# Single mutations in a nanobody designed against ribosomal RNA large subunit methyltransferase H

The target was ribosomal RNA large subunit methyltransferase H from Bacteroidota.

Target sequence: MKIILLLVGKTEFPWVRSGIELYEERLKHYVSYQRIEIQELKATSSLTRQQIKEREGDAIMKYLKPNDELILMDERGEEFTSERFASQIEKKSIHGTKNVVFAIGGAYGFSDDIYKRANEKISLSKMTFSHQMVRVIFLEQLYRAYTIIKGEPYHHK

Starting nanobody, numbered sequentially along the chain: QVQLVESGGGLVQAGDSLRLSCAASGLTGTIIFMGWFRQAPGREREFVASIYLEEGKTYGTDSVKGRFAISRDNAKNTMYLQMNSLKPEDTAVYYCAALAWSASSGYGLYWGQGTQVTVSS

All structures and binding outcomes described here were predicted by computation, and none was measured.

1. The framework mutation S50R was expected to weaken binding greatly. S50 only grazed target W15, and with arginine the binder could not be placed confidently. A long, charged side chain probably did not fit where binder F33, F37 and F47 gathered around W15. The starting design remained the parent, the best design so far and the basis for the next round.

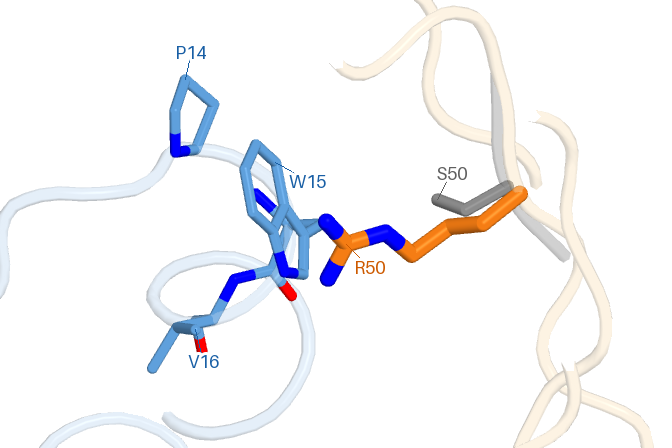
S50R, laid onto the parent's pose near target P14, W15 and V16, with the old side chain gray, the new one orange and target residues blue. Dashes in these pictures mark polar contacts in a single prediction; the description keeps to bonds found in a majority of the models.

2. In the CDR2 variant E54L, predicted recognition of the target was greatly improved over the parent. Glutamate had rested against target Y154, whereas leucine lay against the target's helical residues L22, Y23, R26 and Y143. Their rings and aliphatic segments presumably suited a nonpolar partner, which could be buried without the cost of desolvating a charge. E54L was carried forward.

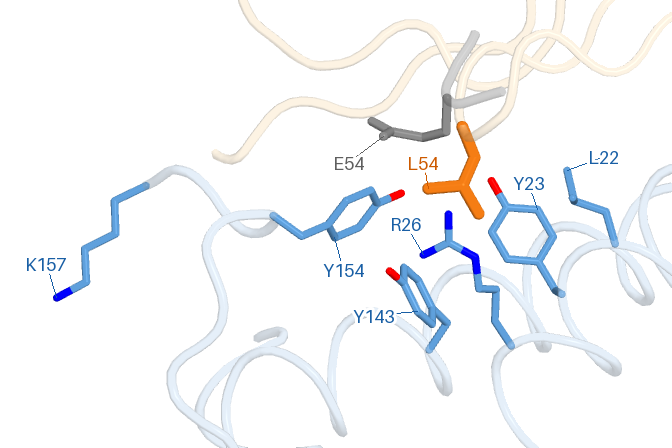
E54L with target L22, Y23, R26, Y143 and Y154.

3. In our computational screen, L109R in CDR3 was predicted to weaken binding severely. Leucine made only marginal contact with target F129, and the arginine variant gave no reliable binding geometry. A charge may have been poorly tolerated beside this nonpolar part of the target, and L109 was kept.

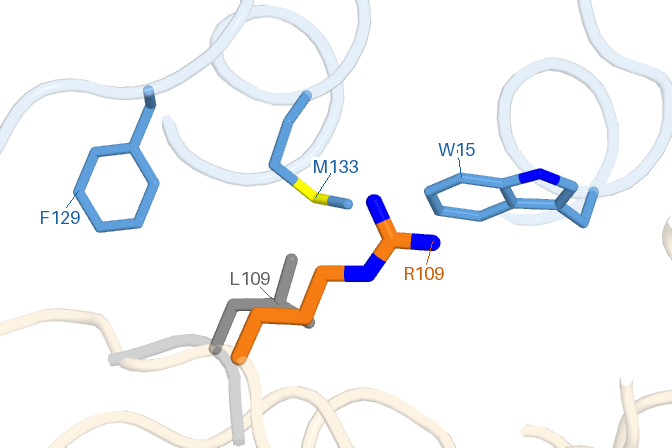
L109R with target W15, F129 and M133.

4. The CDR2 variant Y52H was set against the parent, and its modelled binding was far inferior. Tyrosine had hydrogen-bonded to the backbone of target W15 and covered target S18, G19, L22, Y23 and V136. Histidine retained only the L22 contact and formed a hydrogen bond to S18. The smaller, more polar ring apparently could not span this surface, and Y52 stayed.

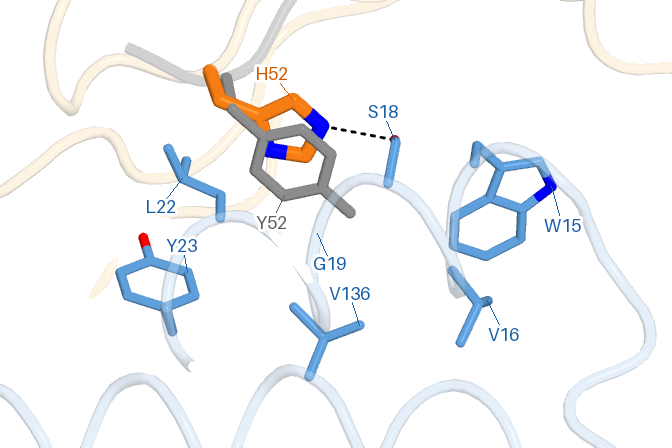
Y52H with target W15, S18, G19, L22, Y23 and V136.

5. Scoring L54W in CDR2 suggested much poorer binding. Tryptophan met the same target residues as leucine, L22, Y23, R26 and Y143, but binder Y52 lost contact with target V136. The bulky indole may have disturbed the seating of the loop, although the contacts changed little for so large an effect. Leucine was retained.

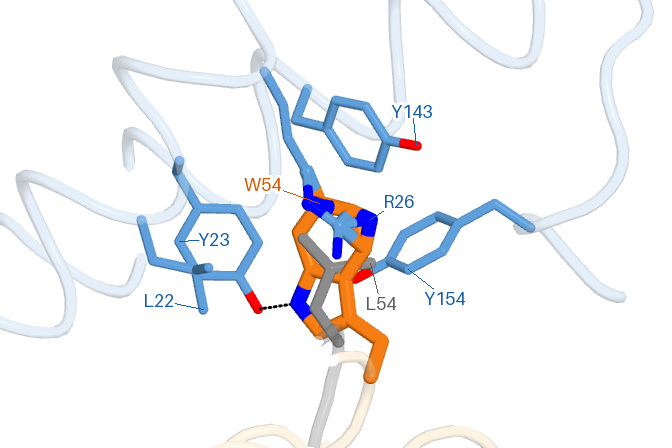
L54W with target L22, Y23, R26 and Y143.

6. W101F in CDR3 was expected to improve binding. Tryptophan had touched target R144 and H155, and phenylalanine kept only R144. Binder Y107 gained a hydrogen bond to target Q141, while binder I32 parted from target Y23. The smaller ring perhaps let CDR3 settle better while still offering arginine a flat face. E54L/W101F became the parent.

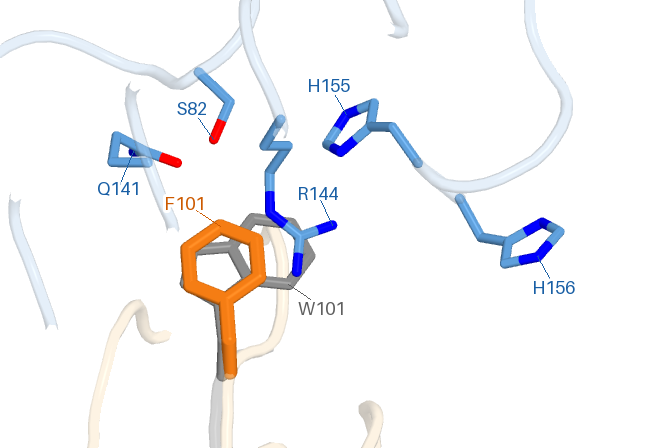
W101F with target Q141, R144 and H155.

7. In the CDR2 variant Y52W, predicted recognition was about equal to that of the parent. Tryptophan preserved the hydrogen bond to the target W15 backbone, covered much the same surface and added a hydrogen bond to target S18. Binder K57, however, lost its hydrogen bond to the S18 backbone and its salt bridge with target E21. Either large aromatic seemed able to fill the site, and tyrosine was kept.

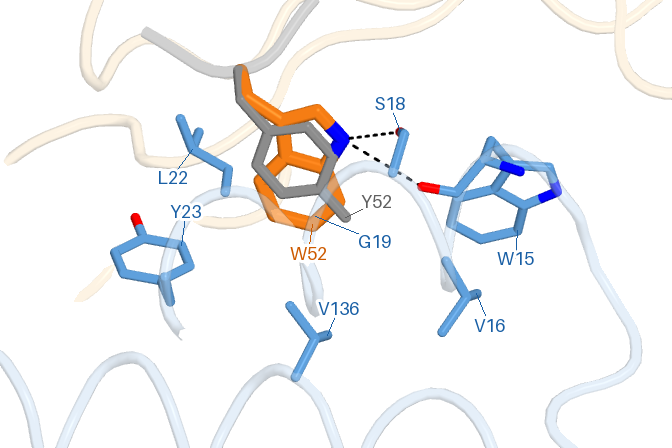
Y52W with target W15, S18, G19, L22, Y23 and V136.

8. A100V in CDR3 was predicted to strengthen binding. Neither residue touched the target consistently. Binder F101 gained contact with target Q141, whereas binder L99 lost target I137, and binder Y107 lost its packing against target E140 and its hydrogen bond to the Q141 backbone. These changes did not readily explain the gain, though branched valine may have shaped the loop. E54L/A100V/W101F became the parent.

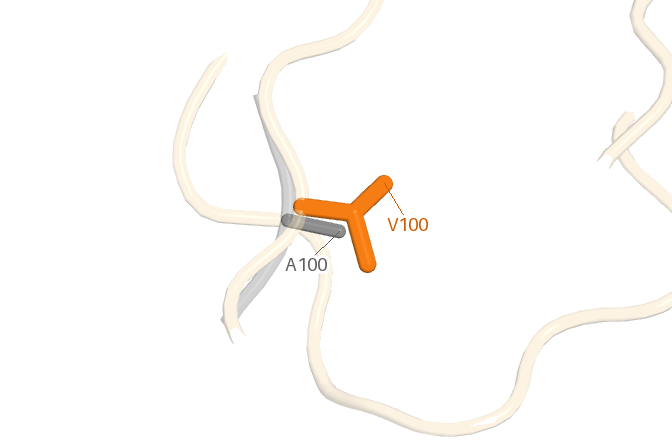
A100V, with no target residue near enough to be drawn.

9. Set against the parent, the CDR2 variant G56S was far inferior in computed binding. Neither residue made lasting target contact, but binder Y52 lost target S18, and binder K57 lost its bonds to target S18 and E21. The K57 bonds had been lost without net cost in round 7, so they were unlikely to be the whole cause. The loop may have needed a backbone conformation favored by glycine, which was retained.

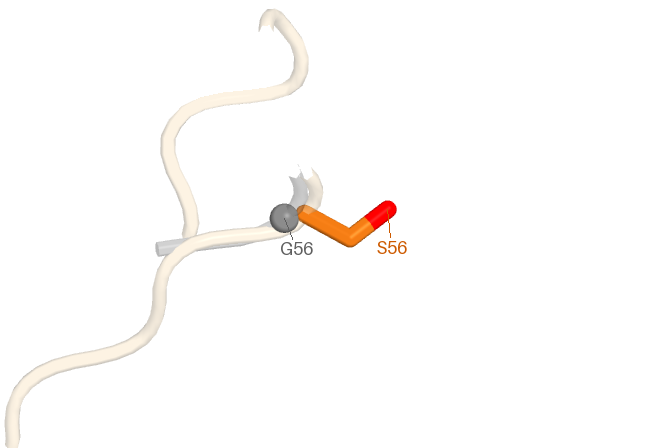
G56S, with no target residue within drawing range.

10. Scoring F101Q in CDR3 suggested poorer binding. Glutamine still lay against target R144 but lost phenylalanine's contact with target Q141. New contacts from binder L99 to target I137 and from binder Y107 to target S125 did not compensate. A compact, rigid ring probably suited this site better than a flexible amide, and F101 stayed.

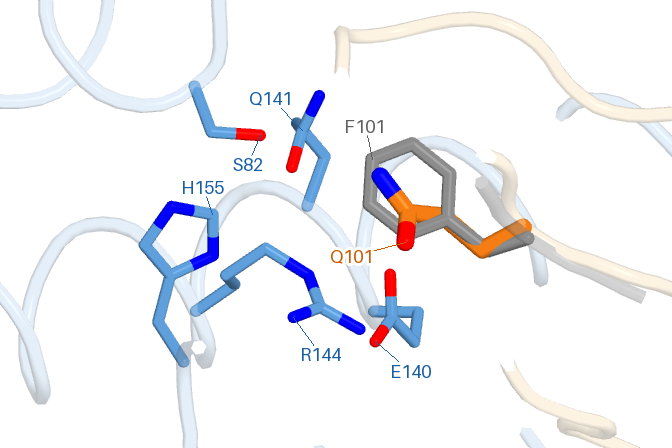
F101Q with target E140, Q141 and R144.

11. E55F in CDR2 was expected to leave binding essentially as it was. Glutamate had touched target L22 and formed a salt bridge with target R26. Phenylalanine simply leaned on R26, which lost contact with binder L54. Aromatic packing may have offset the missing charge pair. The parent was unchanged.

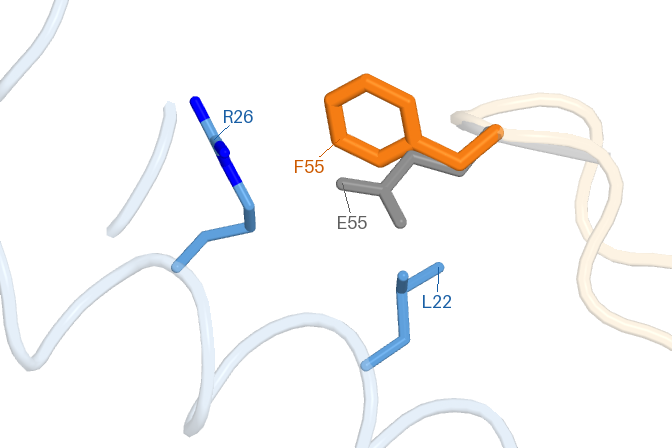
E55F with target L22 and R26.

12. In the CDR2 variant L54A, modelled recognition was poorer than in the parent. Leucine's packing against target L22, Y23, R26 and Y143 gave way to a backbone hydrogen bond with R26. A methyl group appeared too short to fill the patch, and the mutation was dropped.

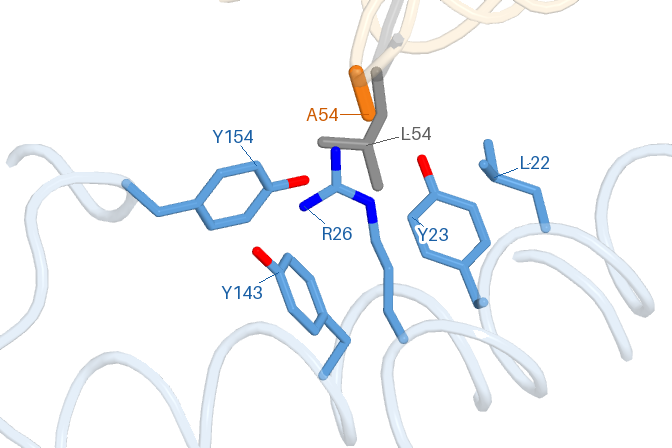
L54A with target L22, Y23, R26 and Y143.

13. In our computational screen, T30D in CDR1 was predicted to leave binding about unchanged. Threonine had no persistent target contact, whereas aspartate formed a salt bridge with target R144. The cost of desolvating the charges may have cancelled their attraction. T30 was kept.

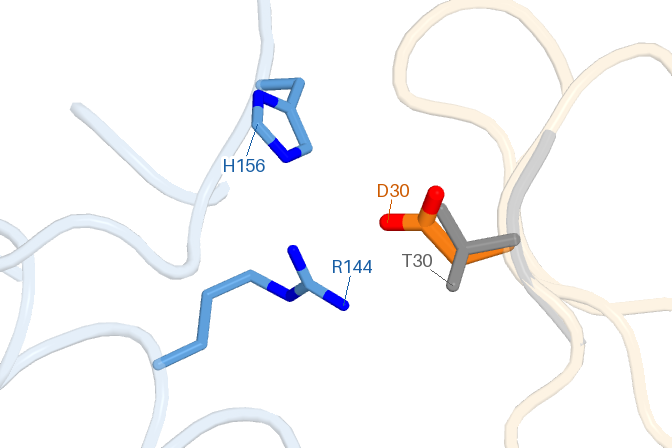
T30D with target R144 and H156.

14. The CDR1 variant I32R was compared with the parent, and its predicted binding was far inferior. Isoleucine had rested against target E140. Arginine formed a salt bridge with E140 and reached target Y154, but also came close to the positive charge of target R144. That repulsion, together with target contacts lost by binder Y52 and K57, probably outweighed the new pairing. I32 remained.

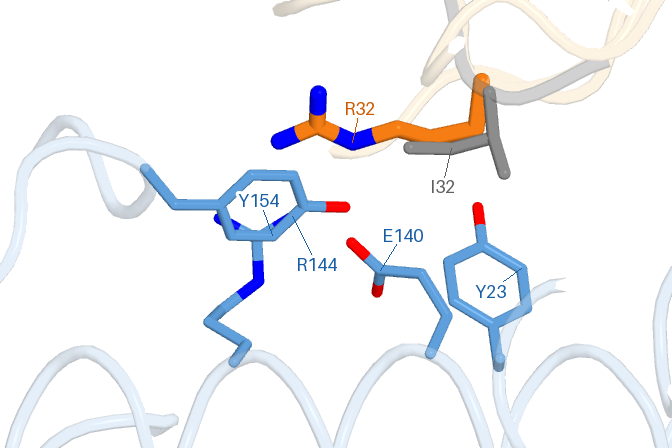
I32R with target Y23, E140, R144 and Y154.

15. Scoring L109F in CDR3 suggested essentially unchanged binding. Leucine had only brushed target F129, while phenylalanine reached target M133. Binder L99 lost its own contact with M133, so one nonpolar contact seemingly replaced another. The mutation was not adopted.

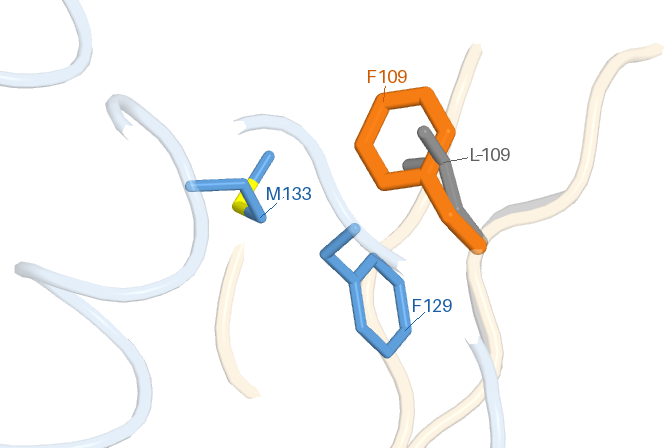
L109F with target F129 and M133.

16. F33G in CDR1 was expected to weaken binding greatly. Removing the ring abolished this position's contact with target W15, and the binder shifted on the target. Binder Y52, E55 and K57 lost contacts with target Y23, L22 and S18, respectively. F33 therefore appeared to help position CDR2 as well as hold W15, and it was retained.

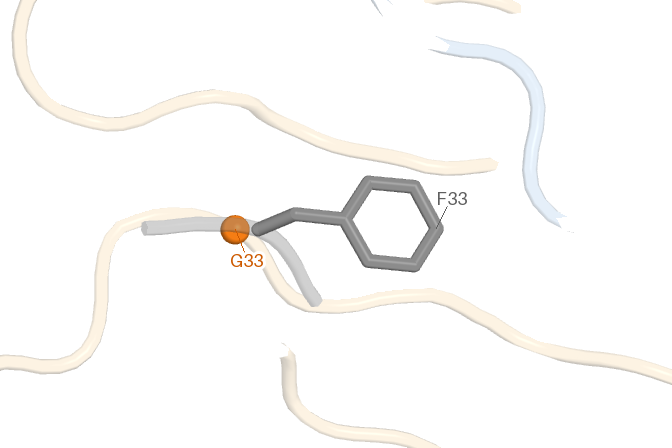
F33G, with the parent laid onto the new pose and no target residue close enough to be drawn.

17. In the CDR2 variant L54Y, predicted recognition was much poorer than in the parent. Tyrosine left the patch formed by target L22, Y23, R26 and Y143 and lay against target Y154, as the original glutamate had. Like tryptophan, it was probably too bulky to sit well in leucine's place. The parent was kept.

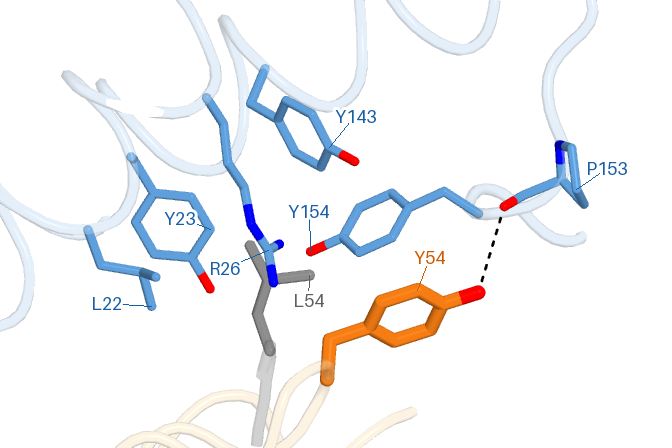
L54Y with target L22, Y23, R26, Y143 and Y154.

The best design overall was E54L/A100V/W101F. It was predicted to bind far better than the starting nanobody, and its interface was modelled with confidence.

Final sequence: QVQLVESGGGLVQAGDSLRLSCAASGLTGTIIFMGWFRQAPGREREFVASIYLLEGKTYGTDSVKGRFAISRDNAKNTMYLQMNSLKPEDTAVYYCAALVFSASSGYGLYWGQGTQVTVSS

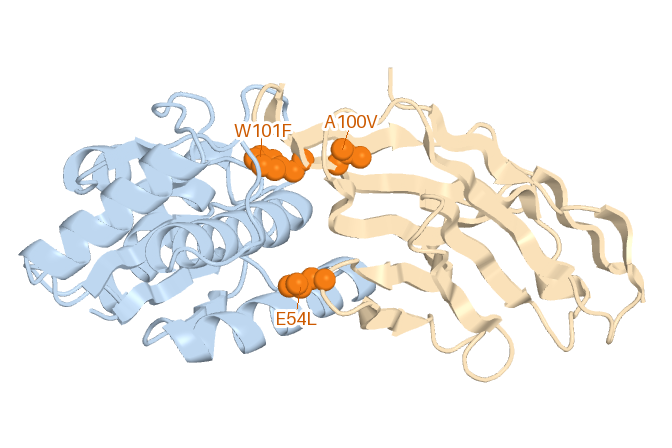
The final complex, with the target pale blue, the binder pale orange and the side chains of E54L/A100V/W101F as orange spheres.

Taken together, the predictions favored nonpolar side chains sized to the target's helical surface. At binder position 54, leucine suited the patch of target L22, Y23, R26 and Y143 better than glutamate, alanine or either large aromatic. Binder position 52 called for a large, hydrogen-bonding aromatic, tyrosine or tryptophan. Phenylalanine was favored at binder position 33, against target W15, and at 101, against target Q141 and R144. Valine at binder position 100 and glycine at 56 were preferred despite lacking steady target contact, possibly through loop shape. Binder F37, F47, L99 and Y107 also lay in the modelled interface but were never varied.

The predictions disfavored arginine at binder positions 32, 50 and 109, a smaller ring at 52 and removal of the ring at 33. Binder positions 30, 55 and 109 each tolerated a substitution without gain. Neither adding a salt bridge at 30 nor removing one at 55 appreciably changed computed binding, so well-fitted packing appeared to matter more to this target than extra charge pairs.